The target is FliE from Endozoicomonas, a protein of the flagellar hook-basal body complex.

Target sequence: MENLSTSQIAQDVQELINIGKPGAVAPSGAITNEETPGFGELMKSALDAVNQQQKTAAGMMTDIETGKSKDLLGAMLASQKASLSFQALVQIRNKAVAAYEEIMRMQV

Starting design, a 75-residue minibinder with four helices: SRETVRRAGRKASRIARATGDPILGVMLFFAALSGQRLPPSVTVEIRRDLARLSEDPDLSEDVREAVREILEALR

Co-folded model of the target and the binder:
Amino acid sequence: MENLSTSQIAQDVQELINIGKPGAVAPSGAITNEETPGFGELMKSALDAVNQQQKTAAGMMTDIETGKSKDLLGAMLASQKASLSFQALVQIRNKAVAAYEEIMRMQV
Amino acid sequence: SRETVRRAGRKASRIARATGDPILGVMLFFAALSGQRLPPSVTVEIRRDLARLSEDPDLSEDVREAVREILEALR
């Protein structure tokens, strides 16, 4: 397990942003030998999280509707979280389209 | 390059584990890729993974449909 401080996480985020900019110097060499999940596994984890959040929200809303629960705030927060997670999937599509369009512009 | 994509994937996975947010990891991965010229072999691997996930019975149809829209955007 890798121990990351808040400062280290911020540095990793900035490095990913820098990799995404045209003309960035690619990090060479020195990356350690630790195994990491590939794209498919990372994507599966994200989709499982969205799927589970949607199921949790739906179940909590059903429990409100049937009178099994009075926790309306909890159900509403779960629904909001599921909605934001699904919107994140839509943003992934928009990022992919934006990258494709930028490549086409650079090659004209 | 393929090496750059692998490095981005490792950092995205580290962030996902450290934050407990794999969705953030995927978003950061695609943000990093948006500034790279992807070799066709990387694109084929990504599309193959997405196609498999678009038919995963453990996912709801809404999630599978969202995956199919991402896959279509990468054609």
């Amino acid at each position: 397990m890798e121990n990351l401080s808040t400062s280290q996480i911020a540095q990793d985020v900035q490095e990913l942003i820098n990799i995404g900019k045209p003309g960035a110097v690619a990090p060479s060499g020195a990356i350690t030998n630790e195994e990491t999940p590939g794209f498919g596994e990372l994507m599966k984890s994200a989709l499982d999280a969205v799927n589970q959040q949607q199921k949790t929200a739906a179940g909590m809303m059903t429990d409100i509707e049937t009178g099994k629960s009075k926790d309306l705030l909890g159900a509403m927060l779960a629904s909001q979280k599921a909605s934001l997670s699904f919107q994140a999937l839509v943003q992934i599509r928009n990022k992919a389209v934006a990258a494709y369009e930028e490549i086409m512009r650079m090659q004209v | 390059s393929r090496e750059t994509v692998r490095r981005a994937g490792r950092k995205a996975s580290r962030i996902a584990r450290a934050t407990g947010d794999p969705i953030l990891g995927v978003m950061l991965f695609f943000a990093a890729l948006s500034g790279q010229r992807l070799p066709p072999s990387v694109t084929v691997e990504i599309r193959r993974d997405l196609a498999r996930l678009s038919e995963d019975p453990d996912l709801s149809e809404d999630v599978r449909e969202a995956v199919r829209e991402i896959l279509e955007a990468l054609r």

The site spans two helical stretches of the target, Phe39 to Lys55 and Ser85 to Tyr100, and the loop from Glu34 to Gly38. Every structure and outcome here is computed, and none has been confirmed by experiment. All mutations are in the binder, and each trial is compared with the running best, initially the starting design.

Q: What does A66T do in the binder's fourth helix?

A: It is predicted to be neutral and is not kept. Alanine touches the target's Phe86 and Leu89, while the larger threonine retains only Leu89. A new contact between binder Ala73 and target Val97 may offset the loss.

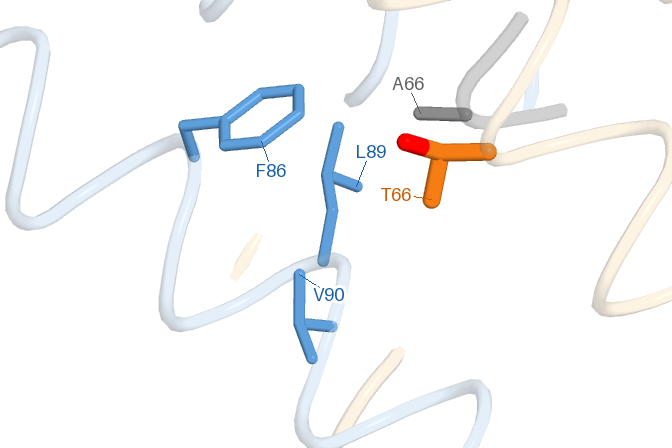
A66T near target Phe86, Leu89 and Val90, with the old side chain gray, the new one orange and target residues blue. These views use one predicted model apiece and draw its polar contacts as dashes; only those that persist from model to model count as bonds in the text.

Q: How do I23V, R37Q, L59V and L74I fare together?

A: They come out behind in the prediction and are dropped. The model cannot place this variant reliably, so only the old contacts are known. Binder Ile23 lies against target Ala46, Val50, Ser85 and Ala88, Leu59 against Leu47 and Asn51, and Leu74 against Ala96, while Arg37 grazes Met106. Shorter side chains at 23 and 59 might leave gaps, but no mutation can be singled out.

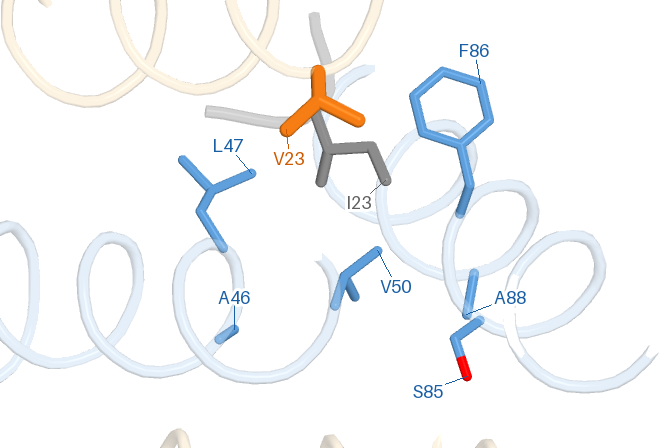
I23V with target Ala46, Leu47, Val50, Ser85, Phe86 and Ala88.

Q: What about A18I in the first helix with L53Y in the third?

A: The pair is predicted to be harmful, leaves the binder's placement uncertain and is discarded. Binder Ala18 touches target Leu4 and Ile9, and Leu53 rests on Met43, Lys44 and Leu47. Either added bulk or tyrosine's polar hydroxyl could be responsible.

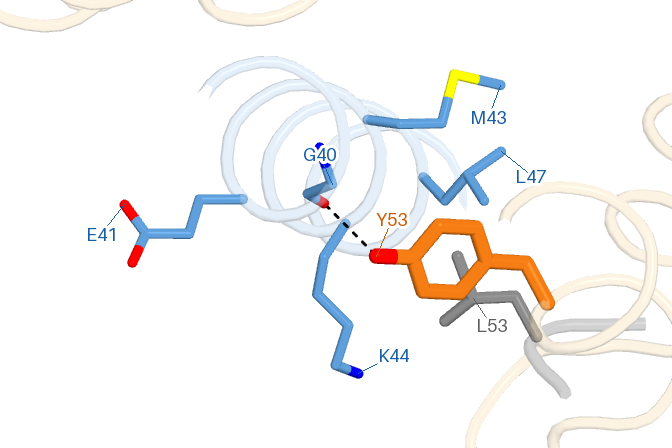
L53Y with target Gly40, Glu41, Met43, Lys44 and Leu47.

Q: What follows from F30Q in the second helix?

A: This mutation is predicted to be deleterious and is not kept. Binder Phe30 contacts target Phe39 and Ile92, and with glutamine no dependable arrangement emerges. A polar amide is probably a poor substitute for a ring between such oily partners.

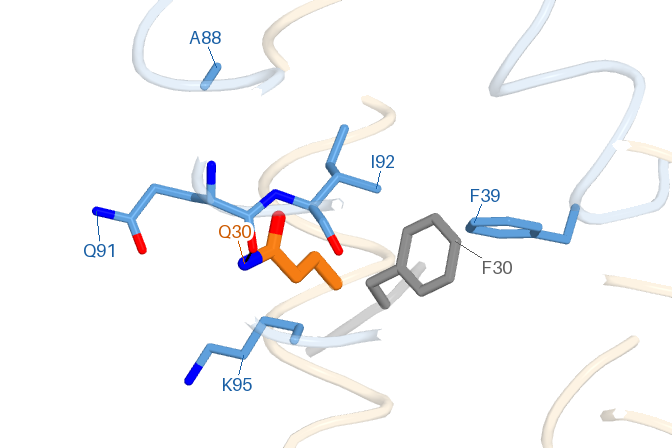
F30Q with target Phe39, Ala88, Gln91, Ile92 and Lys95.

Q: How does L50F do in the third helix?

A: It comes out behind in the prediction and is set aside. Binder Leu50 sits against target Phe39 and Met43, whereas the variant cannot be positioned with certainty. Both side chains are hydrophobic, so the ring's size or shape is the likely difficulty.

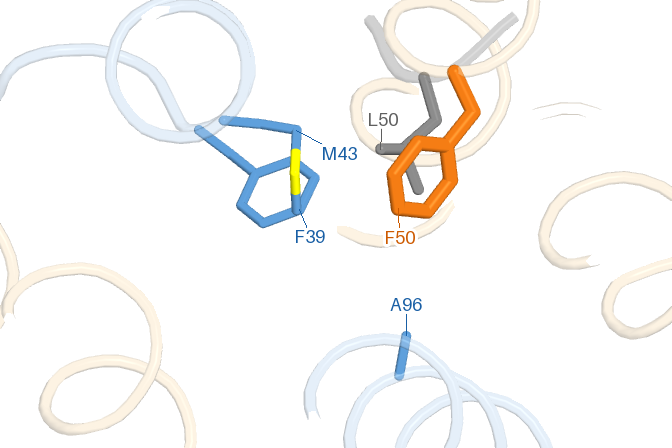
L50F with target Phe39, Met43 and Ala96.

Q: What happens with D62Q in the fourth helix?

A: The change is predicted to be harmless, and the running best stands. Aspartate only brushes target Phe86, while the longer glutamine leans on it and hydrogen-bonds to Gln54. Elsewhere, binder Leu74 gains target Tyr100 and binder Ile70 loses target Ile92. New contacts need not add up to a better design.

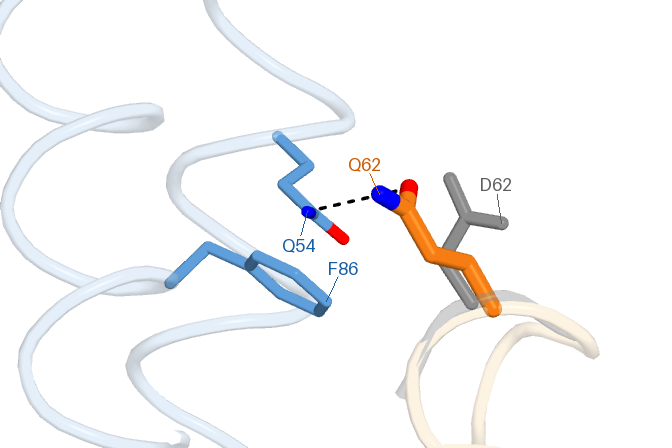
D62Q with target Gln54 and Phe86.

Q: What do the loop mutations R37Q and L59Q do?

A: Together they are predicted to be harmful and are dropped, with no trustworthy placement to inspect. Glutamine may suit target Leu47 less well than leucine does at 59. Arg37 only grazes target Met106, but R37Q appears in both setbacks involving position 59, so it cannot be cleared.

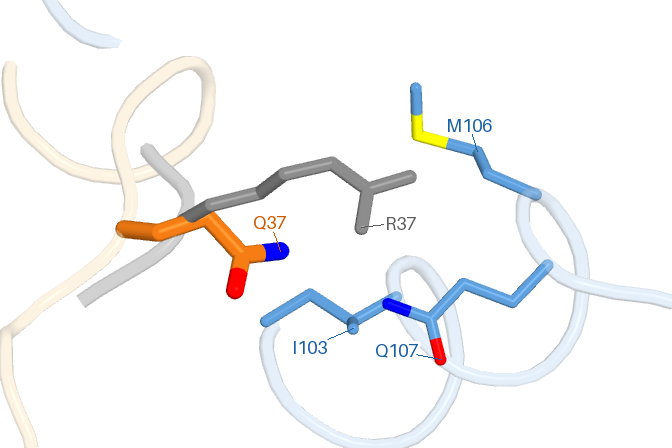
R37Q, laid onto the earlier design's pose, with target Ile103, Met106 and Gln107.

Q: What is the effect of G9L in the first helix?

A: It is predicted to be beneficial and becomes the running best. Glycine makes no lasting contact, while leucine reaches target Thr36, Gly38, Phe39 and Leu42. It plausibly covers unused hydrophobic surface, and it also favors a helix more than glycine does. Binder Asp58 additionally gains a salt bridge to target Lys44.

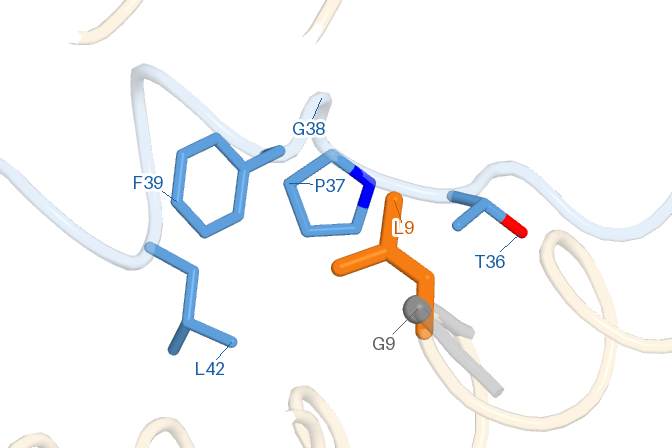
G9L with target Thr36, Pro37, Gly38, Phe39 and Leu42.

Q: How do I23L, A31E, L53F and L59Y perform as a set?

A: They come out ahead in the prediction, and all are carried forward. Binder position 23 trades target Ala88 for Leu89. Glu31 forms a salt bridge with target Lys95, where alanine only skimmed Gly20. Phe53 keeps leucine's partners and adds target Gly40. Tyr59 retains target Leu47, adds Asn51 and hydrogen-bonds to Asp48, its ring and hydroxyl suiting a partly polar patch. Any of these could contribute.

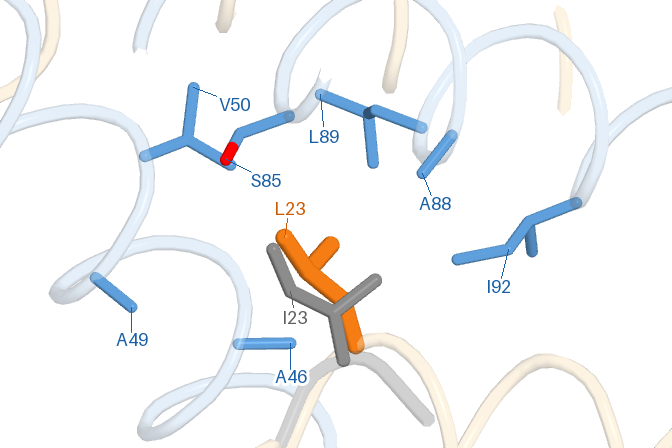
I23L with target Ala46, Ala49, Val50, Ser85, Ala88, Leu89 and Ile92.

Q: What does A66T do on this running best?

A: Here it is predicted to be helpful and is kept. Threonine again gives up target Phe86 and holds Leu89, but now also reaches Arg93. Hydrogen bonds appear from binder Ser34, Asp58 and Asp62 to target Glu102, Asn51 and Gln54, respectively. A mutation's value evidently can depend on the surrounding sequence.

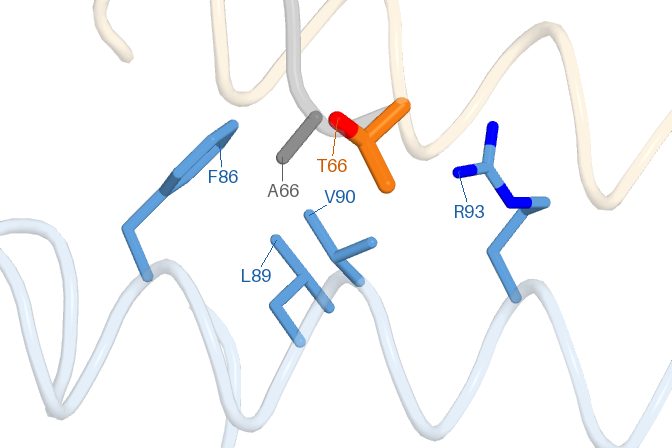
A66T with target Phe86, Leu89, Val90 and Arg93.

Q: What about Q36M, in the loop after the second helix?

A: It is predicted to be neutral and is left out. Glutamine lightly touches target Ile19, Gly20 and Ile103, while methionine settles against Gly20. With no side chain, that glycine presumably offers little to bury.

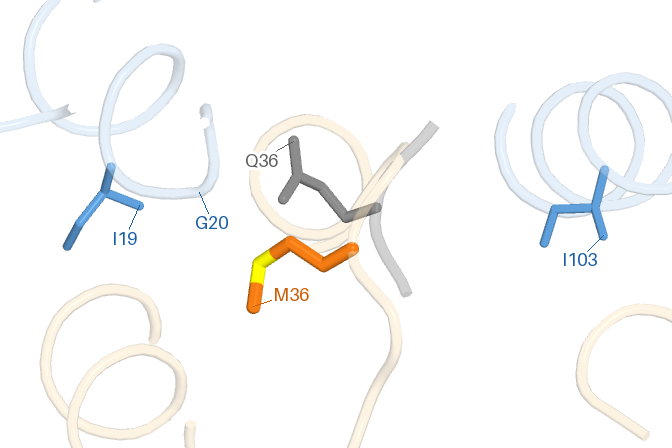
Q36M with target Ile19, Gly20 and Ile103.

Q: How does E69V fare in the fourth helix?

A: The prediction comes out about level, so glutamate stays. Valine still touches target Arg93 but cannot form the salt bridge. That charge pair seems dispensable, or else a new contact between binder Ile70 and target Ala96 compensates.

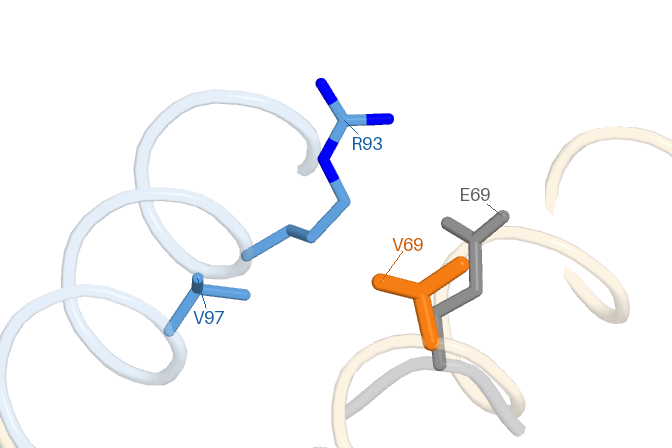
E69V with target Arg93 and Val97.

Q: And R14M in the first helix?

A: It is predicted to be harmless but is not adopted. Arginine's salt bridge to target Asp12 disappears, and methionine finds no stable partner. The pairing apparently contributes little, perhaps because water competes for both charges.

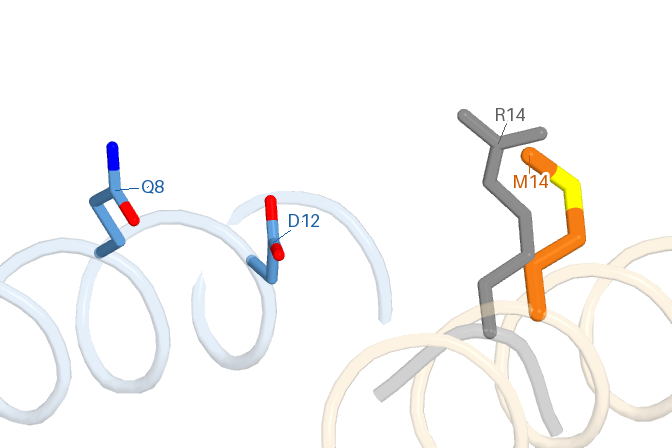
R14M with target Gln8 and Asp12.

Q: What happens when R7M joins I70Q?

A: The design comes out far behind in the prediction and is rejected. Binder position 7 shifts from target Ile19 to Pro27, while position 70 still touches Arg93. The hydrogen bonds to target Glu102, Asn51 and Gln54 that arrived with Thr66 vanish. A polar group at 70 may unsettle a largely hydrophobic neighborhood, though R7M could equally matter.

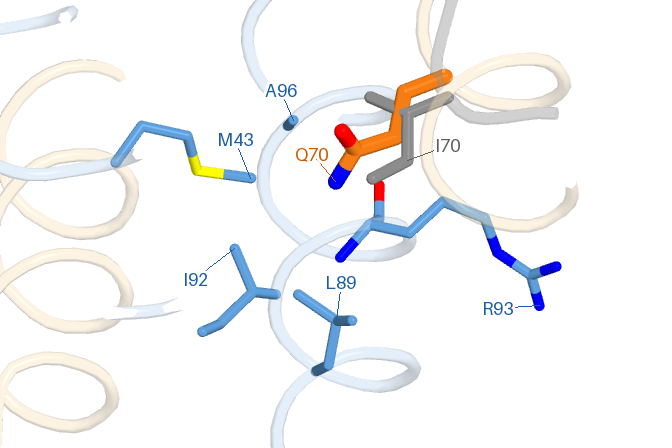
I70Q with target Met43, Leu89, Ile92, Arg93 and Ala96.

Q: What comes of P22V, G35F, Q36F and F53L?

A: The combination is predicted to be deleterious and is dropped. Binder Val22 keeps proline's contacts with target Ser45 and Ala46. The new rings find little, Phe35 skimming target Met106 and Phe36 meeting Gly20. Returning to leucine at 53 gives up target Gly40, and binder Leu23 loses target Leu89. This fits a preference for Phe53 without proving one.

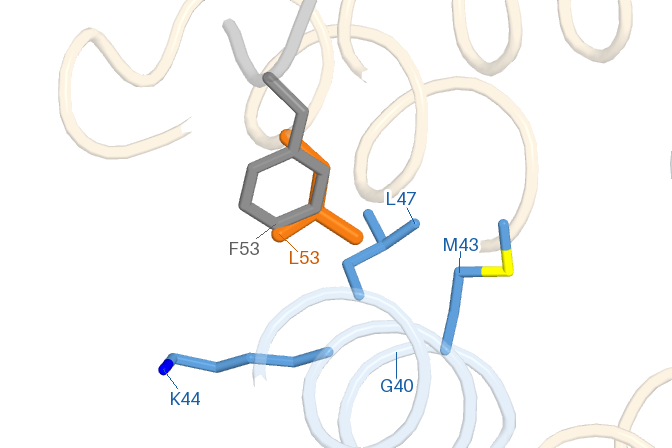
F53L with target Gly40, Met43, Lys44 and Leu47.

Q: How do V26F and T66W do, in the second and fourth helices?

A: They are predicted to be strongly harmful and are not kept. Binder Phe26 adds target Phe39 and Ala46 to valine's Leu42, Met43 and Ile92. Trp66 adds target Met43, Leu47 and Ile92, plus a hydrogen bond to the Leu89 backbone. Both rings reach Met43 and Ile92, so the extra contacts may reflect crowding of an already filled interface.

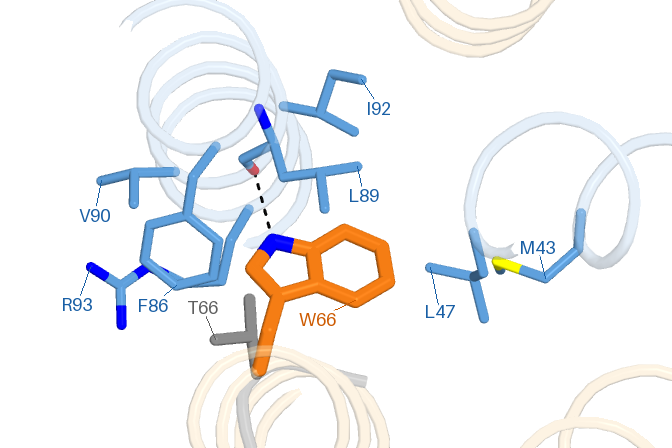
T66W with target Met43, Leu47, Phe86, Leu89, Val90, Ile92 and Arg93.

Q: What does K11A do in the first helix?

A: It is predicted to be neutral, and lysine remains. Alanine still touches target Glu15 and Leu16 and adds Asp12. Binder Arg7 and Arg10 gain salt bridges to target Glu15 and Glu34, possibly making up for the removed charge.

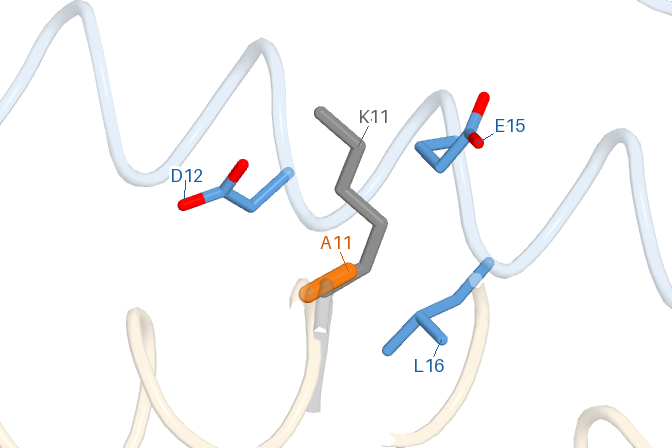
K11A with target Asp12, Glu15 and Leu16.

Q: What results from L28A in the second helix with T43R in the third?

A: The pair comes out ahead in the prediction and is kept. Position 28 loses its contact with target Leu16, and neither threonine nor arginine at 43 holds onto the target. Binder Leu74 gains target Tyr100, while binder Leu9 loses target Pro37 and Leu42. These contacts do not explain the improvement.

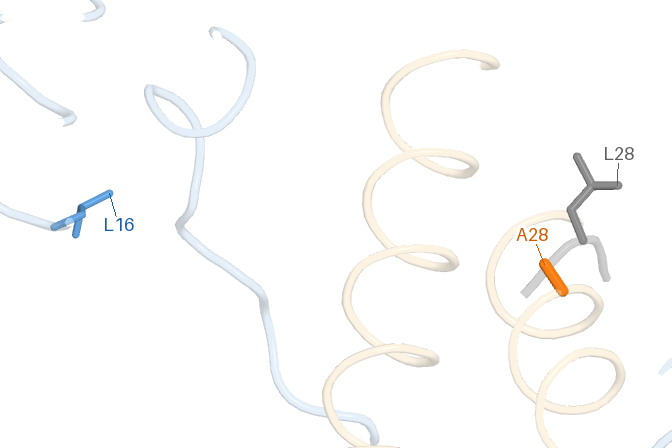
L28A with target Leu16.

That design is the overall best, and it comes out far ahead of the start in the prediction, with a confidently modelled interface. It carries G9L, I23L, L28A, A31E, T43R, L53F, L59Y and A66T.

Final sequence: SRETVRRALRKASRIARATGDPLLGVMAFFEALSGQRLPPSVRVEIRRDLARFSEDPDYSEDVRETVREILEALR

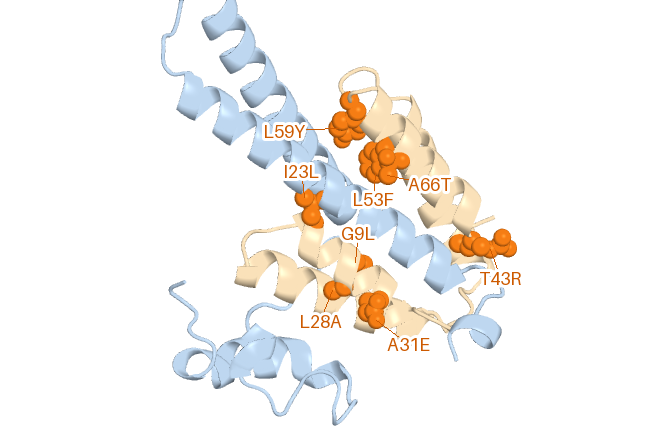
The final complex, with the target pale blue, the binder pale orange and side chains that differ from the start as orange spheres.

The predictions favor well-fitted hydrophobic side chains over the target's Phe39, Met43, Leu47, Leu89 and Ile92. Binder Leu9, Phe30 and Leu50 cover target Phe39, and each is supported by a single-mutation trial. Binder Leu23, Val26, Phe53 and Ile70 complete this surface, though their evidence comes from combined mutations. At 66, a modest threonine is favored in the later background.

Around that core, the favored design matches polar partners: binder Glu31 with target Lys95, Tyr59 with Asp48, Asp58 with Asn51, and Asp62 with Gln54. The binder's charges at 11, 14 and 69 appear individually replaceable, and the final interface no longer relies on the target's N-terminal region. The predictions argue against glutamine at 30, phenylalanine at 50, large rings at 26 and 66 together, and the pairing of Met7 with Gln70.